Fitting a nanobody to enamine/imine deaminase

This site on enamine/imine deaminase poses a mixed chemical problem. Its loops and helical surface place acidic, basic and hydrophobic side chains close together, so a binder must cover nonpolar patches without leaving buried polar groups short of partners.

The target sequence: MTDIQRLHTNARMSQIVIANGIVHLAGQVPDSDFKSITEQTENILARIDALLAEAGVDKTRLISANIWLTDAKHFAELNAAWEAWVPAGHAPTRACVQSGLMRPGIDVEIAVTALAKG

The starting binder, a nanobody of 119 residues: ELQLVESGGGLVQAGGSLTVSCAASGFPFILYRMGWSRQAPGKERELVAAISFIGSTDYADTVKGRFTISRDNAKNTLYLQMNSLKPEDTAMYYCAKQSLLEIGKYDYWGQGTQVTVSG

Co-folded model of the target and the binder:
Amino acid sequence: MTDIQRLHTNARMSQIVIANGIVHLAGQVPDSDFKSITEQTENILARIDALLAEAGVDKTRLISANIWLTDAKHFAELNAAWEAWVPAGHAPTRACVQSGLMRPGIDVEIAVTALAKG
Amino acid sequence: ELQLVESGGGLVQAGGSLTVSCAASGFPFILYRMGWSRQAPGKERELVAAISFIGSTDYADTVKGRFTISRDNAKNTLYLQMNSLKPEDTAMYYCAKQSLLEIGKYDYWGQGTQVTVSG
């Protein structure tokens, strides 16, 4: 049997992959376009919470986060929403970079990993 | 197996109200943006209302103020309350599930429920 667990899999990707004790989430984007940075970030973070819970863990077990923003001017607004969400003392490693994203009106994408339950 | 089953359509007088509902199964309903679309004879399908994972709503201008979308995540059910109905609202109404591949695209549709507004 494979030691890779996949959840919510389609022809292109899985939303959750668990392997070698690590939960990997696909990059999350907001589920609607042309919203404020705060709204986009909160939508993404709520979905990350739900996906982590489905994997049997929560955000206190985060290991790493990659954040893509379409414009560096959004950095402060992104950080305010991020910091409100991150539990004290449990911040993951983080890279936050400017990059084009795949459609107009989507300005934030976040991908995280977490330690699976033992 | 993924299923979206609409119900509650019917004949209604202009100015009246109607609620349609959609029972969803076979996928994690709570994780998806859901919507209602409609198609009148000879016209293209039009998304009239959508509701995000977190409950935020969006409406087409033609129904704003008259239609209310809601969801009951415990029952895996999507609702559309339609008030102040007009003959132009006559259409087949479809429950729709958002594609995870493309934001703004819907990749699964129910069989629909007919709403007919007379007057």

All structures and binding effects described here are computed predictions rather than measurements. Numbering runs sequentially along each chain, not by an antibody scheme, and CDR1 to CDR3 are the nanobody's binding loops. Each variant is made from, and compared with, the best design so far.

Problem: What does swapping Ile103 to Phe in CDR3 do?

Solution: Predicted affinity is about the same, so Ile103 stays. Both side chains touch the target's Asp31, Ser32, Arg103 and Ile106. The ring trades target Val29 for Asp33, and a backbone hydrogen bond to Arg103 disappears, so the extra bulk seems only to reshuffle contacts.

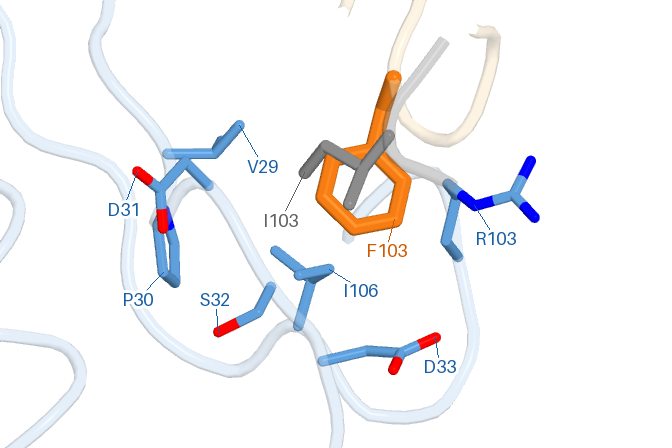
Ile103 to Phe, with the old side chain gray, the new one orange and target residues, including Asp31, Asp33 and Arg103, blue. In every panel, a dashed line is a polar contact in that particular model; the description keeps to bonds found in a majority of the models.

Problem: How does Leu101 to Lys, also in CDR3, fare?

Solution: Predicted affinity falls, and the swap is dropped. Leucine rests against the target's Asn10, Arg12 and Met13, whereas the lysine variant cannot be placed reliably. Repulsion from Arg12 is a plausible cause, though only an inference.

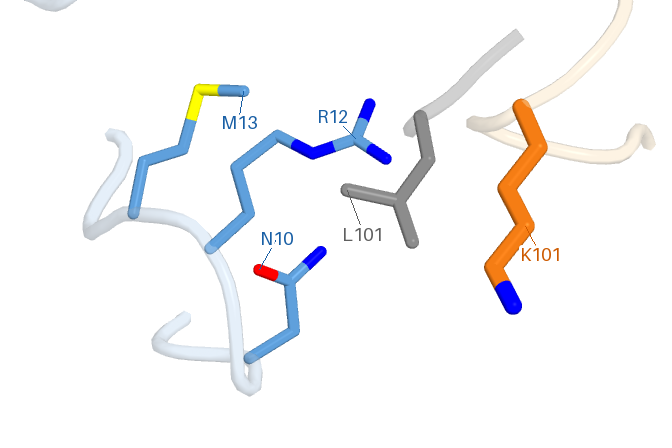
Leu101 to Lys beside target Asn10, Arg12 and Met13.

Problem: What follows from changing Arg33 to Gln in CDR1?

Solution: The variant underperforms in silico. Arginine lies against the target's Asp31, and neutral glutamine probably gives up a useful attraction. Its modelled position is too uncertain to confirm this.

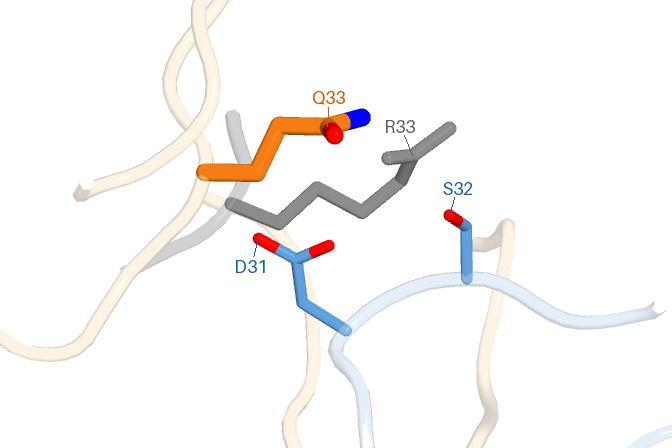
Arg33 to Gln near target Asp31 and Ser32.

Problem: And Arg33 to Glu?

Solution: This swap is also predicted to diminish binding, so Arg33 remains. No dependable geometry emerges, but replacing a positive charge with a negative one beside target Asp31 is likely to be unfavorable.

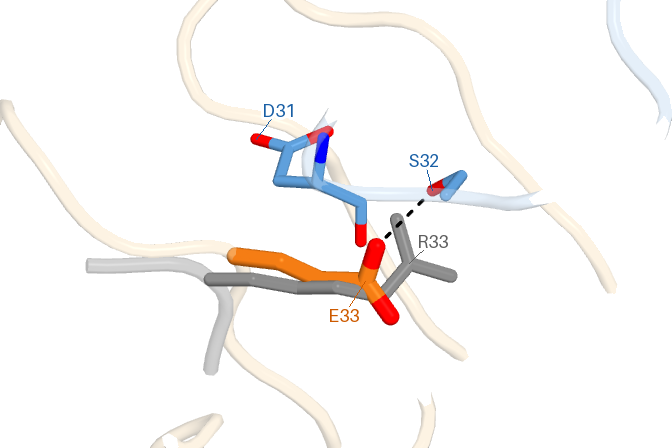
Arg33 to Glu near target Asp31 and Ser32.

Problem: Back in CDR3, what about Leu101 to Ser?

Solution: Predicted affinity holds roughly steady, and serine is not adopted. Leucine's packing against target Asn10, Arg12 and Met13 gives way to a hydrogen bond with Asn10, which may offset the lost surface.

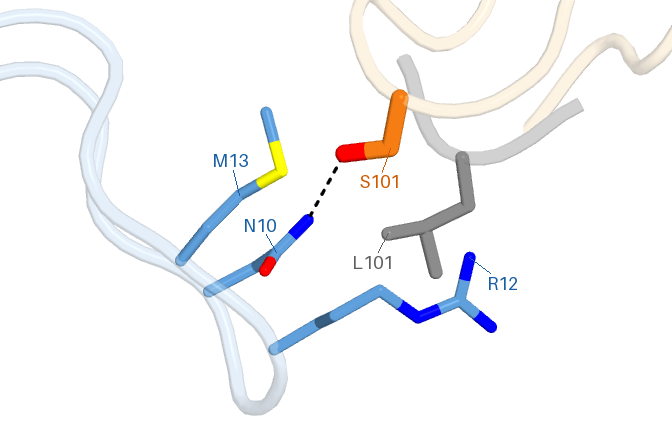
Leu101 to Ser with target Asn10, Arg12 and Met13.

Problem: What is the effect of Leu101 to Phe?

Solution: Predicted affinity rises sharply, making this the best design so far. The ring keeps the target's Asn10 and Met13, leaves Arg12, and reaches His8, Thr9 and Gln15. Next door, binder Leu100 gains contact with His8 and a backbone hydrogen bond to Gln15, although binder Ile103 loses target Val29. A broad, flat side chain seems to span this patch in a way that leucine, serine and lysine cannot.

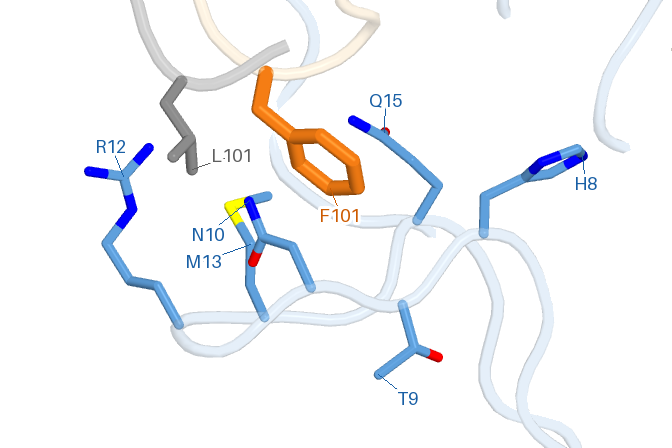
Leu101 to Phe among target His8, Thr9, Asn10, Met13 and Gln15.

Problem: How does the design respond to Gly104 to Lys in CDR3?

Solution: It is predicted to bind more weakly, and glycine stays. Gly104 has no lasting contact with the target, while lysine forms a salt bridge with target Asp33. That gain does not explain the result; perhaps the loop needs glycine's backbone freedom.

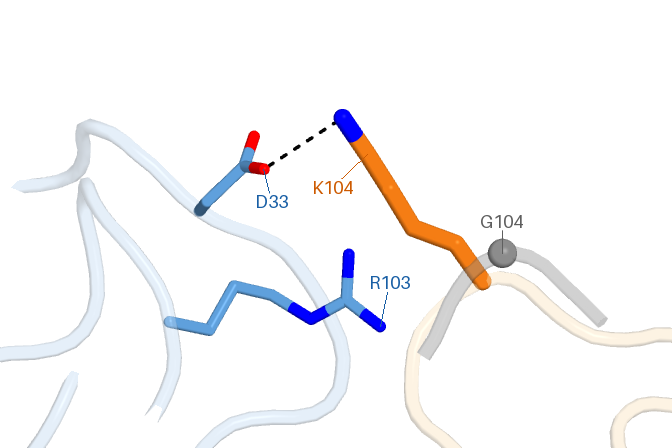
Gly104 to Lys near target Asp33 and Arg103.

Problem: What happens with Pro28 to Thr in CDR1?

Solution: Predicted affinity is higher, and Thr28 is carried forward. Proline leans on the target's His8, whereas threonine hydrogen-bonds to its Glu54. Binder Ile30 and Ile54 also pick up target Ala50 and Glu42, respectively, while binder Phe53 loses its backbone hydrogen bond to target Asp31. The benefit may come from offering Glu54 a donor, which proline lacks.

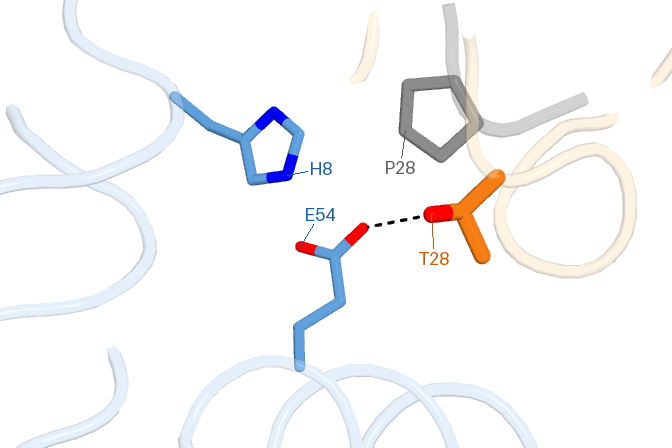
Pro28 to Thr with target His8 and Glu54.

Problem: Where does Leu100 to Asn in CDR3 lead?

Solution: Predicted affinity is far lower, so Leu100 is retained. Leucine touches the target's His8 and Gln15, and its backbone hydrogen-bonds to Gln15; asparagine touches only Asn10. Farther away, binder Ile30, Ile54 and Ser56 lose contacts along the target's helix. New interactions, including a salt bridge from binder Glu102 to target Arg12, do not compensate, suggesting that leucine helps seat the whole nanobody.

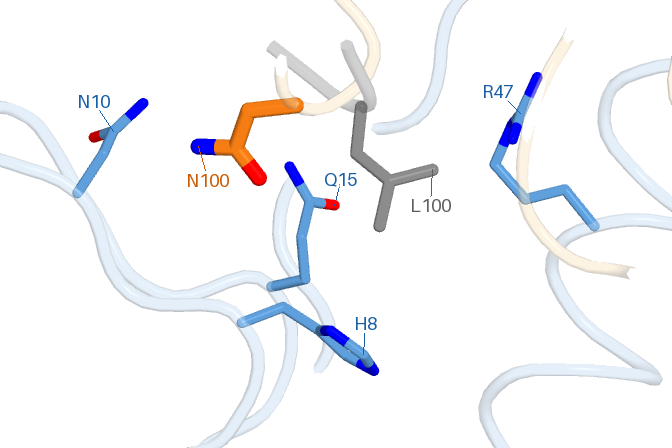
Leu100 to Asn among target His8, Asn10, Gln15 and Arg47.

Problem: What does Ile54 to Leu do in CDR2?

Solution: The two designs perform about equally in silico, and Ile54 stays. Both isomers touch the target's Glu42, with leucine exchanging Asn43 for Ala46 on the same helix, apparently an even trade.

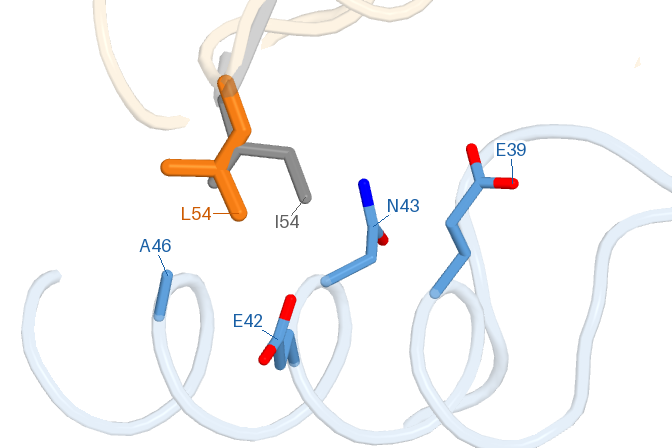
Ile54 to Leu beside target Glu42, Asn43 and Ala46.

Problem: How about the neighboring swap, Phe53 to Ile?

Solution: It is predicted to boost binding and joins the best design so far. Phenylalanine at this stage touches only the target's Ala46. Isoleucine meets both Ala46 and Arg47 and restores the backbone hydrogen bond to target Asp31. The backbone of binder Leu100 also bonds to Arg47, though binder Arg33 loses a salt bridge with Asp31. The smaller hydrophobic group may let the loops settle more snugly.

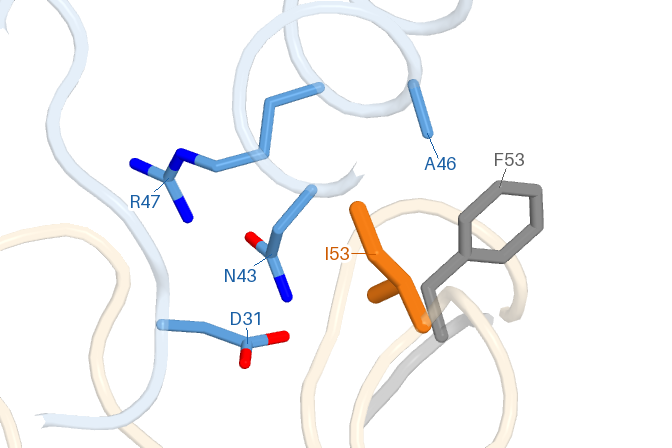
Phe53 to Ile with target Asp31, Asn43, Ala46 and Arg47.

Problem: What comes of Ser56 to Tyr in CDR2?

Solution: Predicted affinity falls, so serine is kept. Its hydrogen bond to the target's Glu39 becomes a packing contact, and tyrosine bonds to Glu42 instead. Binder Arg33 also loses its hydrogen bond to target Ser32. A short hydroxyl side chain appears to suit the spacing better.

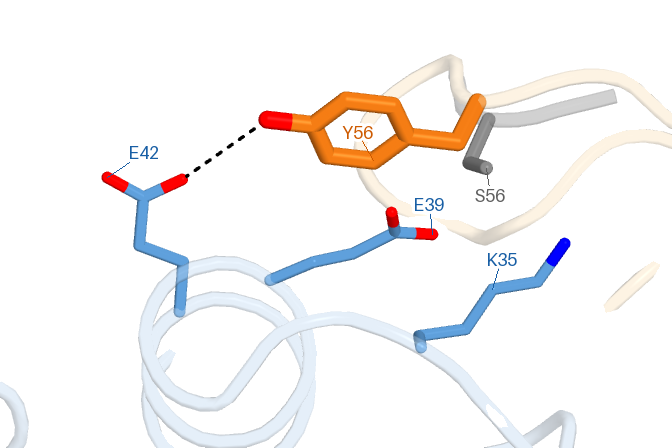
Ser56 to Tyr near target Lys35, Glu39 and Glu42.

Problem: How does Ile30 to Leu in CDR1 compare?

Solution: Predicted affinity is essentially unchanged, and Ile30 remains. Either side chain covers the target's Ala50, whose small methyl group seems indifferent to where its partner branches.

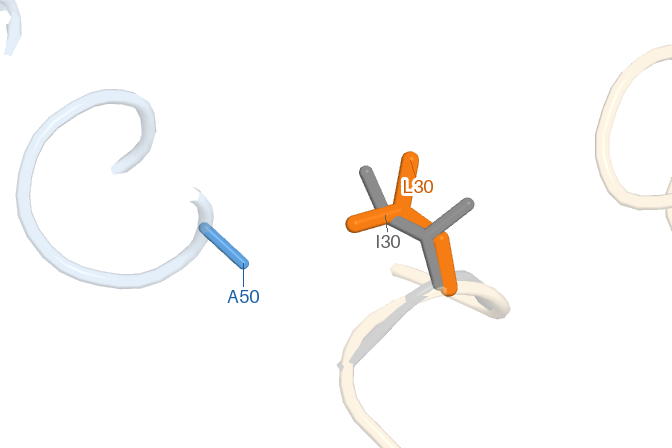
Ile30 to Leu beside target Ala50.

Problem: What results from Tyr106 to Phe in CDR3?

Solution: The variant is predicted to bind about as tightly, and tyrosine stays. Neither ring makes sustained contact with the target. Binder Arg33 loses its hydrogen bond to target Ser32 here too, without evident cost.

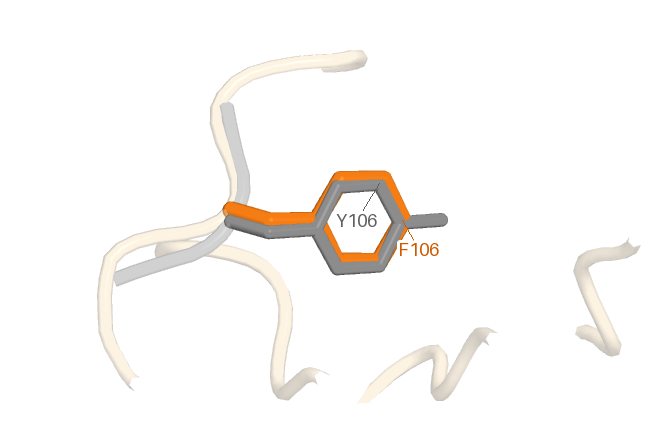
Tyr106 to Phe, with no target residue close enough to be drawn.

Problem: Returning to CDR2, what does Ile53 to Thr do?

Solution: It underperforms in silico and is set aside. Threonine keeps the backbone bond to the target's Asp31 and adds a hydrogen bond to Asn43, but gives up packing against Ala46 and Arg47. Binder Leu100 loses its bond to Arg47 as well. Although binder Thr28 and Leu31 gain some packing, nonpolar contact at position 53 seems to be worth more.

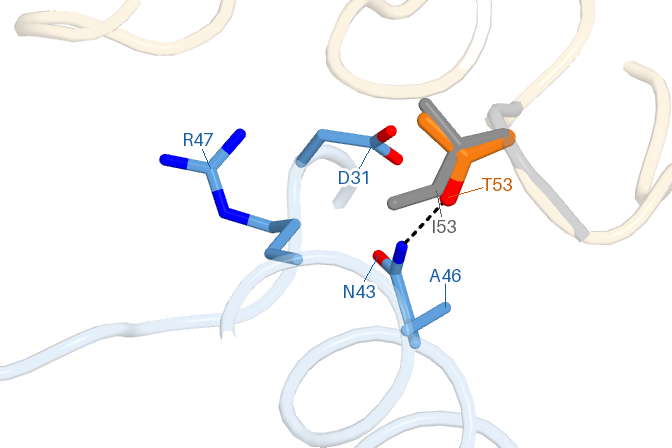
Ile53 to Thr with target Asp31, Asn43, Ala46 and Arg47.

Problem: What about Ile53 to His?

Solution: Predicted affinity is lower, so Ile53 stays. Histidine preserves the contacts with the target's Asp31, Ala46 and Arg47, and it also touches Asn43 and hydrogen-bonds to that residue's backbone. Yet the bond from binder Leu100 to Arg47 again disappears. That loss, or the cost of burying a polar ring, may outweigh the additions.

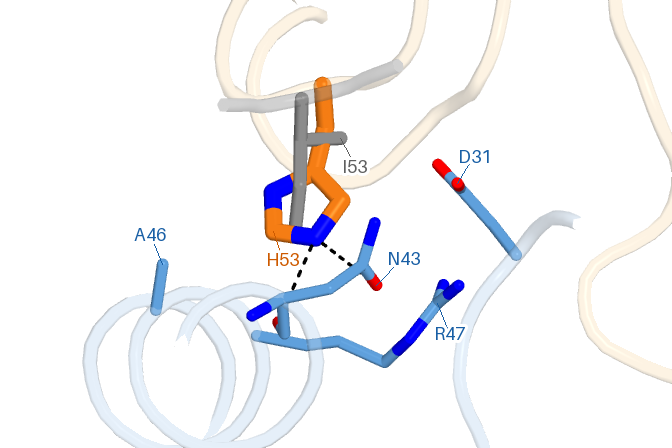
Ile53 to His with target Asp31, Asn43, Ala46 and Arg47.

The best design overall combines Pro28 to Thr, Phe53 to Ile and Leu101 to Phe. It has a confidently modelled interface and is predicted to bind far more tightly than the starting nanobody.

Its sequence: ELQLVESGGGLVQAGGSLTVSCAASGFTFILYRMGWSRQAPGKERELVAAISIIGSTDYADTVKGRFTISRDNAKNTLYLQMNSLKPEDTAMYYCAKQSLFEIGKYDYWGQGTQVTVSG

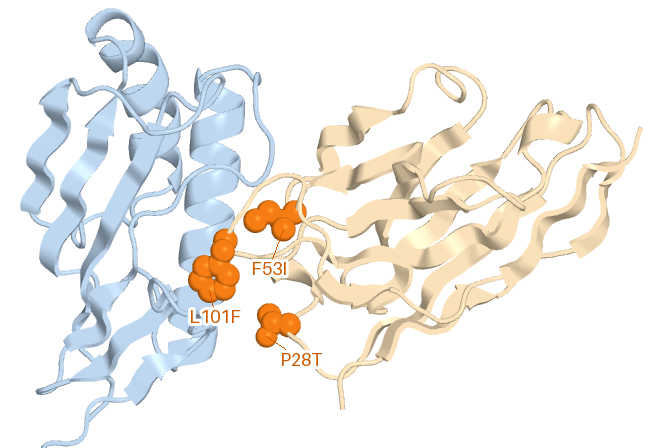
The final complex, with the target pale blue, the binder pale orange and the side chains that differ from the start as orange spheres.

Against this target, the predictions favor a hydrophobic pair in CDR3: an aromatic ring at 101, spread over the target's His8, Thr9, Asn10, Met13 and Gln15, with leucine beside it at 100. Along the target's helix, they favor a compact nonpolar side chain at binder position 53 against Ala46 and Arg47, and small hydrogen-bond donors at 28 and 56 for Glu54 and Glu39. Arginine is preferred at binder position 33, next to target Asp31. Binder Asp58 pairs with target Lys35, and binder Gln98 bonds to the Asp31 backbone, though no variant tests either.

Binder positions 30, 54 and 103 tolerate the hydrophobic alternatives tried. The predictions argue against polar replacements at 53 and 100, lysine at 101 or 104, a bulky ring at 56, and removing the positive charge at 33. An added hydrogen bond or salt bridge does not ensure higher predicted affinity, so each is best weighed against what the rest of the interface gives up.